# Mutating a nanobody against a NifU N-terminal domain protein

The target is a NIF system FeS cluster assembly NifU N-terminal domain-containing protein from Chloroflexota, possibly represented here by a single domain. Its binding site is largely helical, with some loop residues, and mixes methionines and phenylalanines with charged side chains.

Target sequence: MDRQTRIDFILDHYENPRHYGALPDATVTQQGVNPGCGDRVTIYLRVDGDERITAITFEGEGCTISQAGASIVAEMFTGKTLADVEGASAEFILEMFGREIAATRLKCATLGLNATKEAVSRLRITDC

Starting nanobody: EVQLVESGGGVVQPGGSLRLSCAASGFSVVISDMYWYRQAAGIERELIASINIFGRIDYVDSVKGRFTISRDNSENTMYLQMNSLRAEDTGLYYCTAKRYGIEGGRIIIEDYWGQGTLVTVSS

Predicted structure:
């Protein structure tokens, strides 16, 4: 995937975020923030009894990279399991953005992923 | 353009080891779901190991503890290390991928299959 295709992909996710908005029946809600730059993302997860993410949405404000990263996470984790989230590294985000673009903005690029991982961690603690 | 090429198959005695390689071209192994299947004569194709885009690894019970799947981004290659081989492991081994591509800003998923590499475990 060439650099321009990656830039267009990032801009599309920024301008047309996937699954944007609050989720009224969320099982868990988790905010992530980047203290240095004011980026924020709120992740909403709905999880079924088989530990499958039946919906993931987000709201947020921030730079192009942080919001596009959250949009990608929302698209990629729909229908996946809590174990998928727990095991995930940032590798897929870095490869989709291009390492050249993502390496200087790593905290931004991973904000949505890290908020999602934190949400899953809270579910594990409060599992009844 | 997209291609998966298996290698590393061969004849080995029971208890032996083999390392299979699945070299990918036209896509990145770290942004794909990757799988190993095997097919013994007269039997349906069986999923034996997988590593998904997030890095989650799963094995069928019959190979768990003996086989190890991995990926190497620098070589764009998936591996299957097979130890403690048994006669029942004899078969044609396929790698497959679900490629995560981008078209018009959308993420798309396309399936690809290799041609297979033969593993024979015989005394």
């Amino acid at each position: 995937m060439d650099r321009q295709t990656r830039i267009d992909f990032i801009l599309d996710h920024y301008e047309n975020p996937r699954h944007y908005g609050a989720l009224p029946d969320a099982t868990v809600t988790q905010q992530g923030v980047n203290p240095g730059c004011g980026d924020r993302v709120t992740i909403y997860l709905r999880v079924d009894g088989d530990e499958r993410i039946t919906a993931i949405t987000f709201e947020g404000e921030g730079c192009t990279i942080s919001q596009a990263g959250a949009s990608i996470v929302a698209e990629m984790f729909t229908g996946k399991t809590l174990a998928d989230v727990e095991g995930a590294s940032a590798e897929f985000i870095l490869e989709m953005f291009g390492r050249e673009i993502a390496a200087t903005r790593l905290k931004c690029a991973t904000l949505g992923l890290n908020a999602t991982k934190e949400a899953v961690s809270r579910l594990r603690i409060t599992d009844c | 353009e997209v291609q998966l090429v298996e290698s590393g198959g061969g004849v080995v005695q029971p208890g032996g080891s083999l390392r299979l390689s699945c070299a990918a071209s036209g896509f990145s192994v770290v942004i794909s779901d990757m799988y190993w299947y095997r097919q013994a004569a007269g039997i349906e194709r069986e999923l034996i190991a997988s590593i998904n885009i997030f890095g989650r690894i799963d094995y069928v019970d019959s190979v768990k503890g003996r086989f190890t799947i991995s990926r190497d981004n620098s070589e764009n290659t998936m591996y299957l290390q097979m130890n403690s081989l048994r006669a029942e492991d004899t078969g044609l081994y396929y790698c497959t991928a679900k490629r995560y591509g981008i078209e018009g800003g959308r993420i798309i998923i396309e399936d690809y299959w290799g041609q297979g590499t033969l593993v024979t475990v015989s005394s």

All structures are computed, and so is every verdict on whether a mutation helps, harms or preserves binding. Residues are numbered sequentially along each chain, without an antibody numbering scheme. Each candidate is made from, and compared with, the best design so far, called the parent sequence.

## The polar contacts of the CDR loops

Problem 1. What does V30K/R56K/G105H do to the starting nanobody?

Solution. The modelled interaction gets weaker. In CDR1, K30 trades valine's contact with target E95 for a salt bridge to E91. In CDR2, K56 still touches target D84 but lacks arginine's salt bridge to it and its contact with A83. In CDR3, H105 keeps the backbone hydrogen bond to target R18 and adds contacts with D8 and D12. Framework N73 also loses its hydrogen bond to target E95. No single mutation can be blamed, and none is kept.

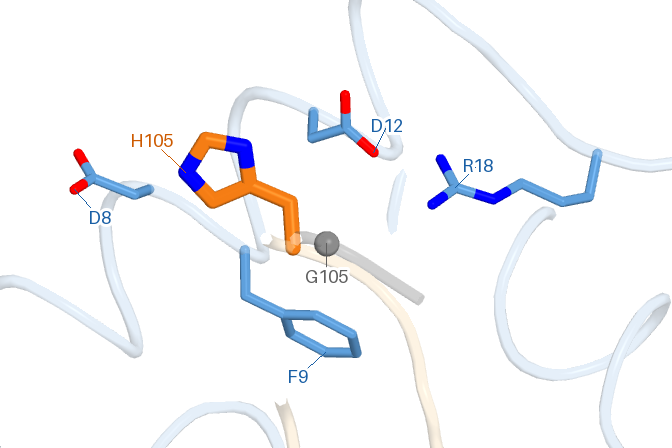
G105H is shown with the old residue in gray, the new one in orange, and target D8, F9, D12 and R18 in blue. In every panel, a dashed line is a polar contact in that particular model; the discussion ignores those that don't recur across predictions.

Problem 2. How does R56Y fare alone?

Solution. Computed binding goes down, so R56 stays. Tyrosine preserves the contact with target A83 but cannot form a salt bridge with D84. A rigid ring may suit this polar spot poorly, although this comparison cannot separate shape from charge.

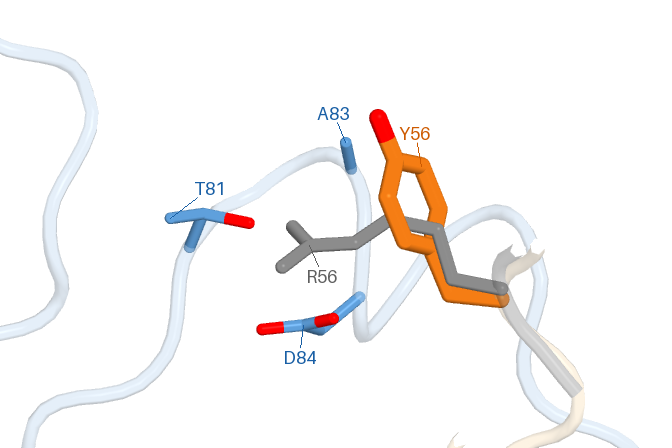
R56Y is shown beside target T81, A83 and D84.

## CDR3 and the helical face

Problem 3. What follows from I107Y in CDR3?

Solution. Predicted affinity decreases sharply, and the mutation is dropped. I107 lies against target F9, E75, M76 and M96, whereas the tyrosine variant cannot be placed reliably on the target. This mostly nonpolar patch probably has trouble accommodating a larger ring tipped with a hydroxyl.

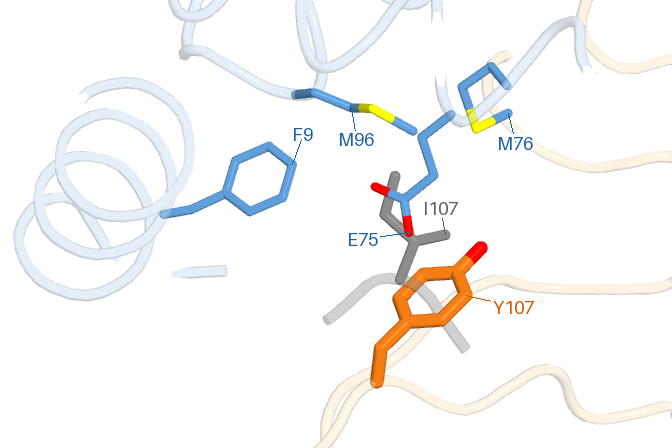
I107Y is overlaid on the parent's pose, among target F9, E75, M76 and M96.

Problem 4. What is the effect of G105P?

Solution. Computed binding is about the same, and the parent sequence stands. Proline retains the backbone hydrogen bond to target R18 and adds a contact with D12. Elsewhere, binder I102 reaches target M96, while binder I53 and N73 lose target M76 and E95, respectively. The backbone bond may matter more here than a small side chain's contacts.

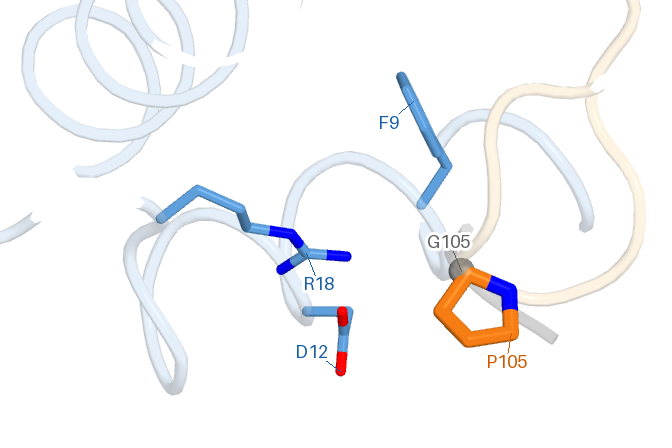
G105P appears with target F9, D12 and R18.

Problem 5. Where does S28R/Y100S/I107R place?

Solution. It comes out far behind in the prediction, with no dependable bound structure. In the parent sequence, which is retained, S28 grazes target E95, Y100 rests on target M76, and I107 covers the nonpolar patch. Removing an aromatic ring and putting a charge on that patch are both plausible costs, but neither is isolated.

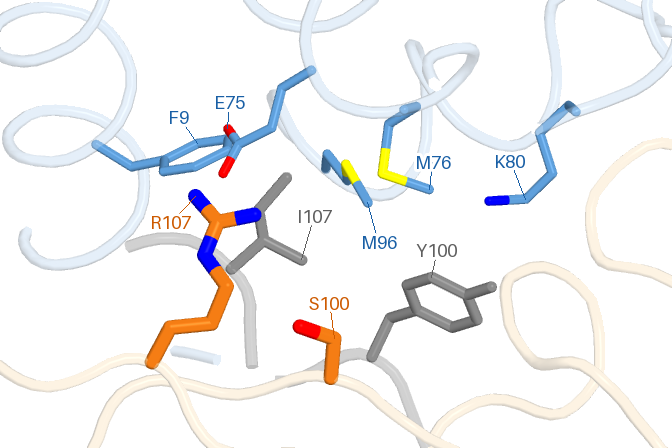
I107R and Y100S are laid onto the parent's pose near target F9, E75, M76, K80 and M96.

## CDR2, CDR1 and the surface around target F92

Problem 6. What happens with F54N in CDR2?

Solution. The mutation is predicted to impair binding severely and is discarded. F54 nestles among target M76, F77, K80, D84, A88 and F92, and with asparagine no convincing complex emerges. A small polar amide presumably cannot replace the ring's broad hydrophobic packing.

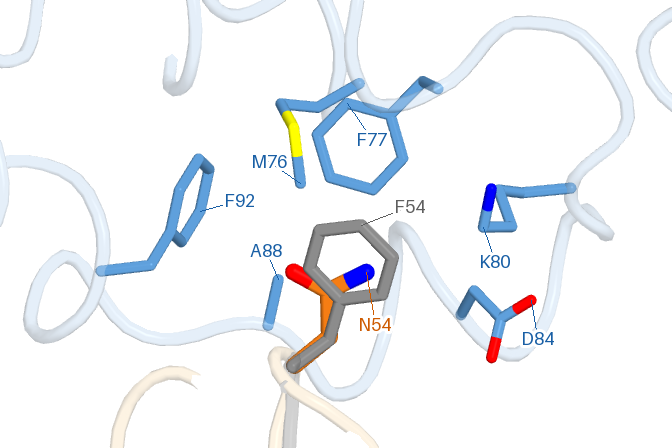
F54N is superimposed on the parent's pose, with target M76, F77, K80, D84, A88 and F92.

Problem 7. How does I31L/R56G/G105S compare?

Solution. The modelled interaction gets stronger, making this the new parent sequence. L31 in CDR1 touches target F92 and E95, as isoleucine does. G56 gives up the A83 contact and the salt bridge to target D84. S105 keeps the backbone bond to target R18 and adds a contact with D12. Binder I102 gains target M96, but binder I53 loses its packing and N73 its hydrogen bond. Leucine may fit its site better, yet these contacts do not explain the gain.

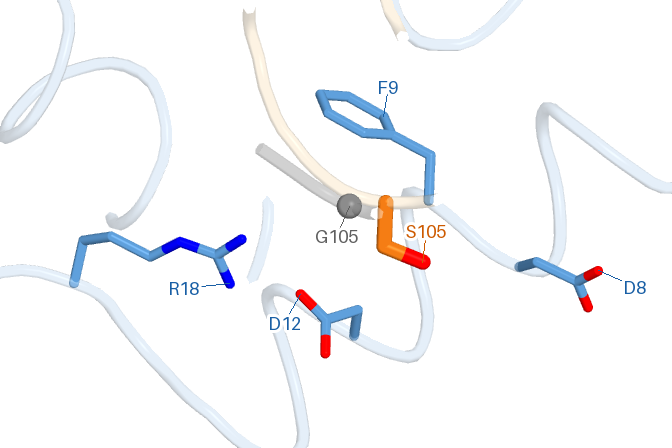
G105S is drawn with target D8, F9, D12 and R18.

Problem 8. What does L31V/I102V/I107Y do to this parent sequence?

Solution. Computed binding goes down steeply, and the candidate, which has no trustworthy pose, is set aside. Valine shortens both L31, which meets target F92 and E95, and I102, which meets target M1, F9 and M96. Given candidate 3, I107Y could account for the whole loss, so little can be concluded about the valines.

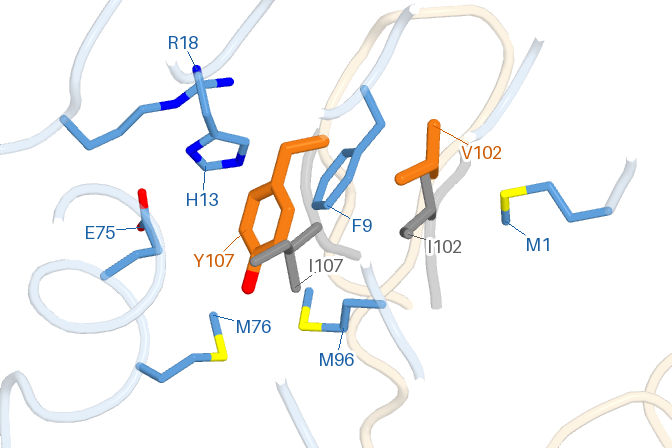
I107Y and I102V are shown with target residues including M1, F9, M76 and M96.

## The region of target T81 and D84

Problem 9. What comes of restoring arginine with G56R?

Solution. Predicted affinity is essentially unchanged, so the parent sequence keeps G56. Glycine hardly reaches target D84, whereas arginine forms a salt bridge with it, hydrogen-bonds to T81 and touches A83. Binder I53 regains target M76 and F92, binder N73 bonds to target E91, and binder I102 loses target M96. The cost of desolvating and ordering arginine may offset its new contacts. This also suggests that the missing salt bridge alone does not explain candidate 2.

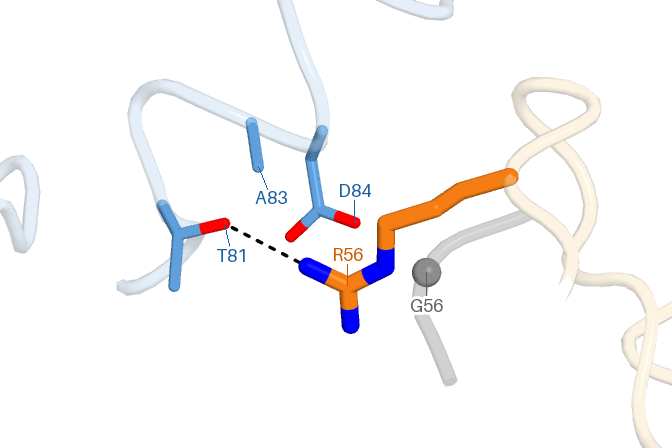
G56R appears alongside target T81, A83 and D84.

Problem 10. What about the combination S32A/G56R/S105G?

Solution. It comes out ahead in the prediction and becomes the parent sequence. R56 bonds to target T81 and D84, while G105 sheds the contact with target D12 but keeps its backbone bond to R18. Position 32 in CDR1 makes no lasting target contact as either residue. Binder S28 and I53 gain packing, and binder I102 and I107 lose target M96. Since G56R alone is neutral, S32A or S105G probably contributes, though their shares are unknown.

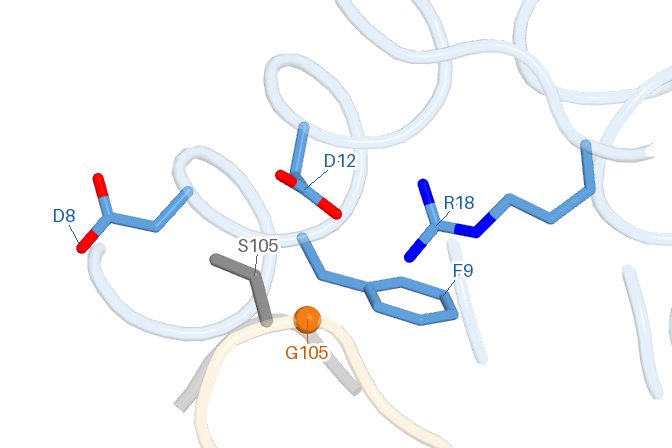
S105G is pictured with target D8, F9, D12 and R18.

Problem 11. How does the prediction respond to L31R/R56Y/I107Y?

Solution. The modelled interaction gets much weaker, no reliable arrangement is found, and the parent sequence stays. L31 now lies against target F92, E95 and M96, a partly oily setting that may disfavor arginine. However, each tyrosine already lowers computed binding alone, so the effect of L31R remains open.

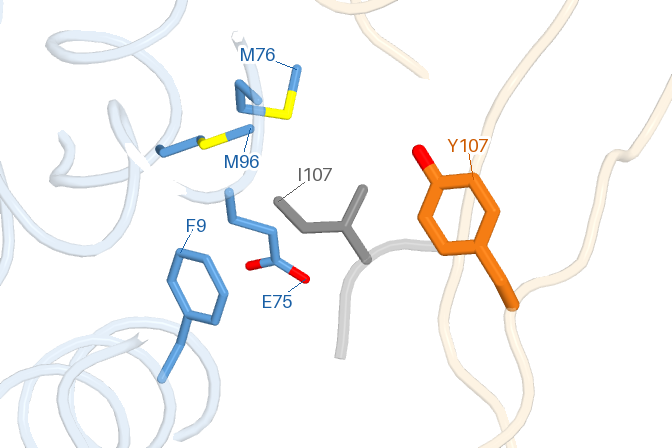
I107Y is placed on the parent's pose beside target F9, E75, M76 and M96.

## CDR3 and the wider interface

Problem 12. What does G101R in CDR3 change?

Solution. Predicted affinity increases, and the mutation is carried forward. Neither glycine nor arginine contacts the target consistently here, but binder R56 gains packing against target D84, and binder I102 recovers target M96. The effect seems indirect. Replacing glycine may steady the loop, or the positive charge may complement this acidic site from a distance.

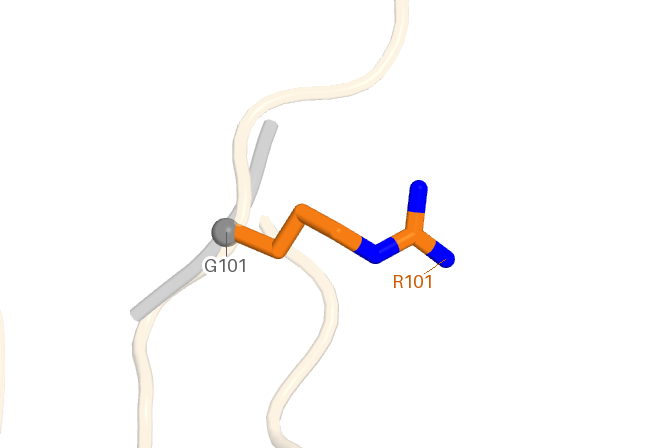
G101R is shown with no target residue near enough to draw.

Problem 13. What is the result of V30W/R56Y/I107F?

Solution. Computed binding goes down by a wide margin, leaving the parent sequence in place. W30 touches target E91 and E95, just as valine does. Y56 exchanges the bonds to target T81 and D84 for a contact with A83. F107 adds target E75 and M96 to F9 and M76, while binder I102 loses M96. R56Y is unfavorable in candidate 2, and the other large rings may crowd the interface even as they touch it.

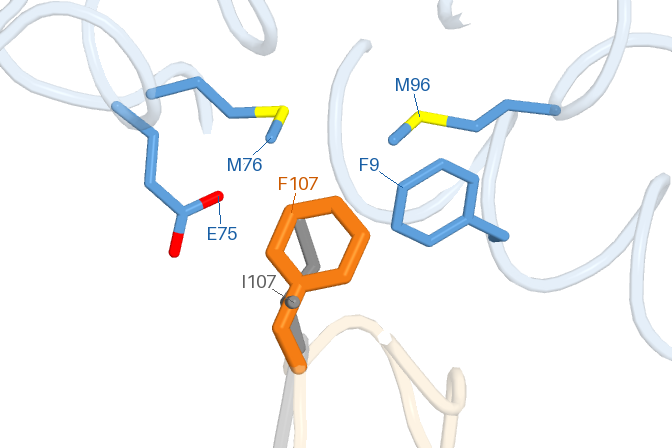
I107F is displayed among target F9, E75, M76 and M96.

Problem 14. How does L31G/F54V/R106K turn out?

Solution. This candidate falls far behind in the prediction, lacks a credible pose and is not kept. In the parent sequence, R106 only brushes target F9 and R18, whereas L31 and F54 both press on target F92, and F54 also makes a backbone-to-backbone hydrogen bond with target S89. Cutting back those two hydrophobic side chains is a likelier cause than the conservative R106K.

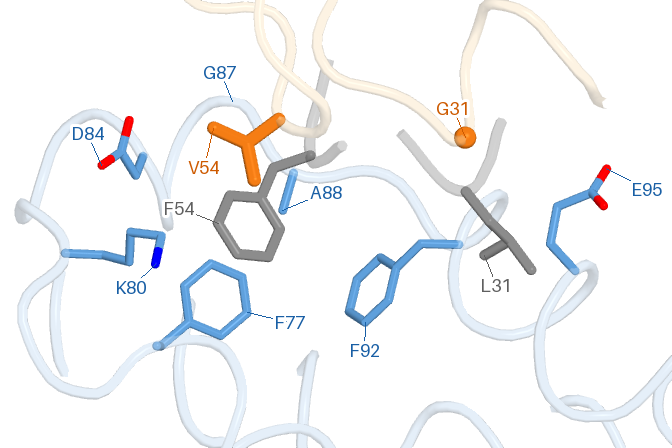
F54V and L31G are drawn with target residues including F77, A88, F92 and E95.

Problem 15. What should be expected of V30N/G105I/I107M?

Solution. The combination is predicted to impair binding greatly and is rejected. N30 keeps target E91 but loses E95. I105 touches target D8 and D12 but lacks the backbone hydrogen bonds that G105 now makes to target H13 and R18. M107 keeps target F9 and swaps M76 for M96. A bulky, branched residue at 105 may displace the backbone, though any of the three mutations could contribute.

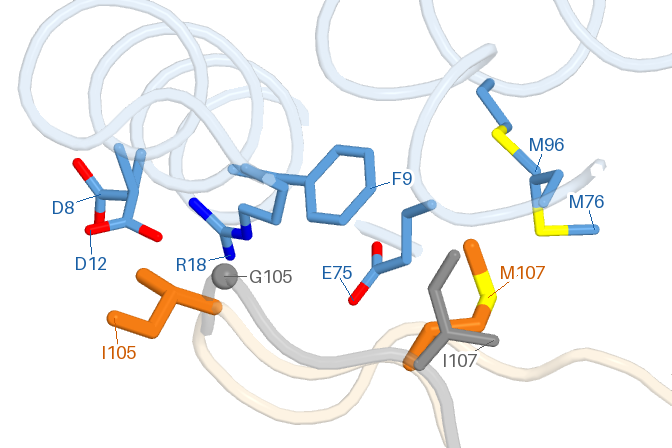
G105I and I107M appear with target residues including F9, D12, R18, M76 and M96.

## The whole interface

The best design is candidate 12, which differs from the start by I31L/S32A/G101R and comes out far ahead of it in the prediction, with a confidently modelled interface.

Final sequence: EVQLVESGGGVVQPGGSLRLSCAASGFSVVLADMYWYRQAAGIERELIASINIFGRIDYVDSVKGRFTISRDNSENTMYLQMNSLRAEDTGLYYCTAKRYRIEGGRIIIEDYWGQGTLVTVSS

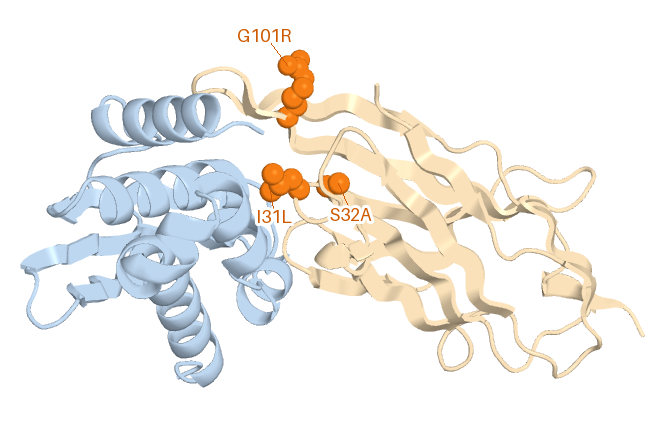
The final complex has the target in pale blue, the binder in pale orange and the side chains that differ from the start as orange spheres.

The predictions favor a binder that covers target F9, M76, F92 and M96 with well-fitted hydrophobic side chains. Single mutations give the clearest support for phenylalanine at binder position 54 and isoleucine at 107. Binder V30, L31, I53, Y100 and I102 extend the packing, although their individual importance is untested.

Around this center, the predictions favor a compact residue at binder position 105 that preserves the backbone bond to target R18. Binder N52 and R56 engage target D84, though glycine at 56 does about as well as arginine. Arginine at 101 improves computed binding without steady contact.

The mutations to avoid are a small polar residue at 54 and tyrosine at 56 or 107. Less certainly, since they occur only in combinations, the predictions also disfavor bulk at 105, other replacements at 107, and trimming the hydrophobic side chains at 31, 54 and 100.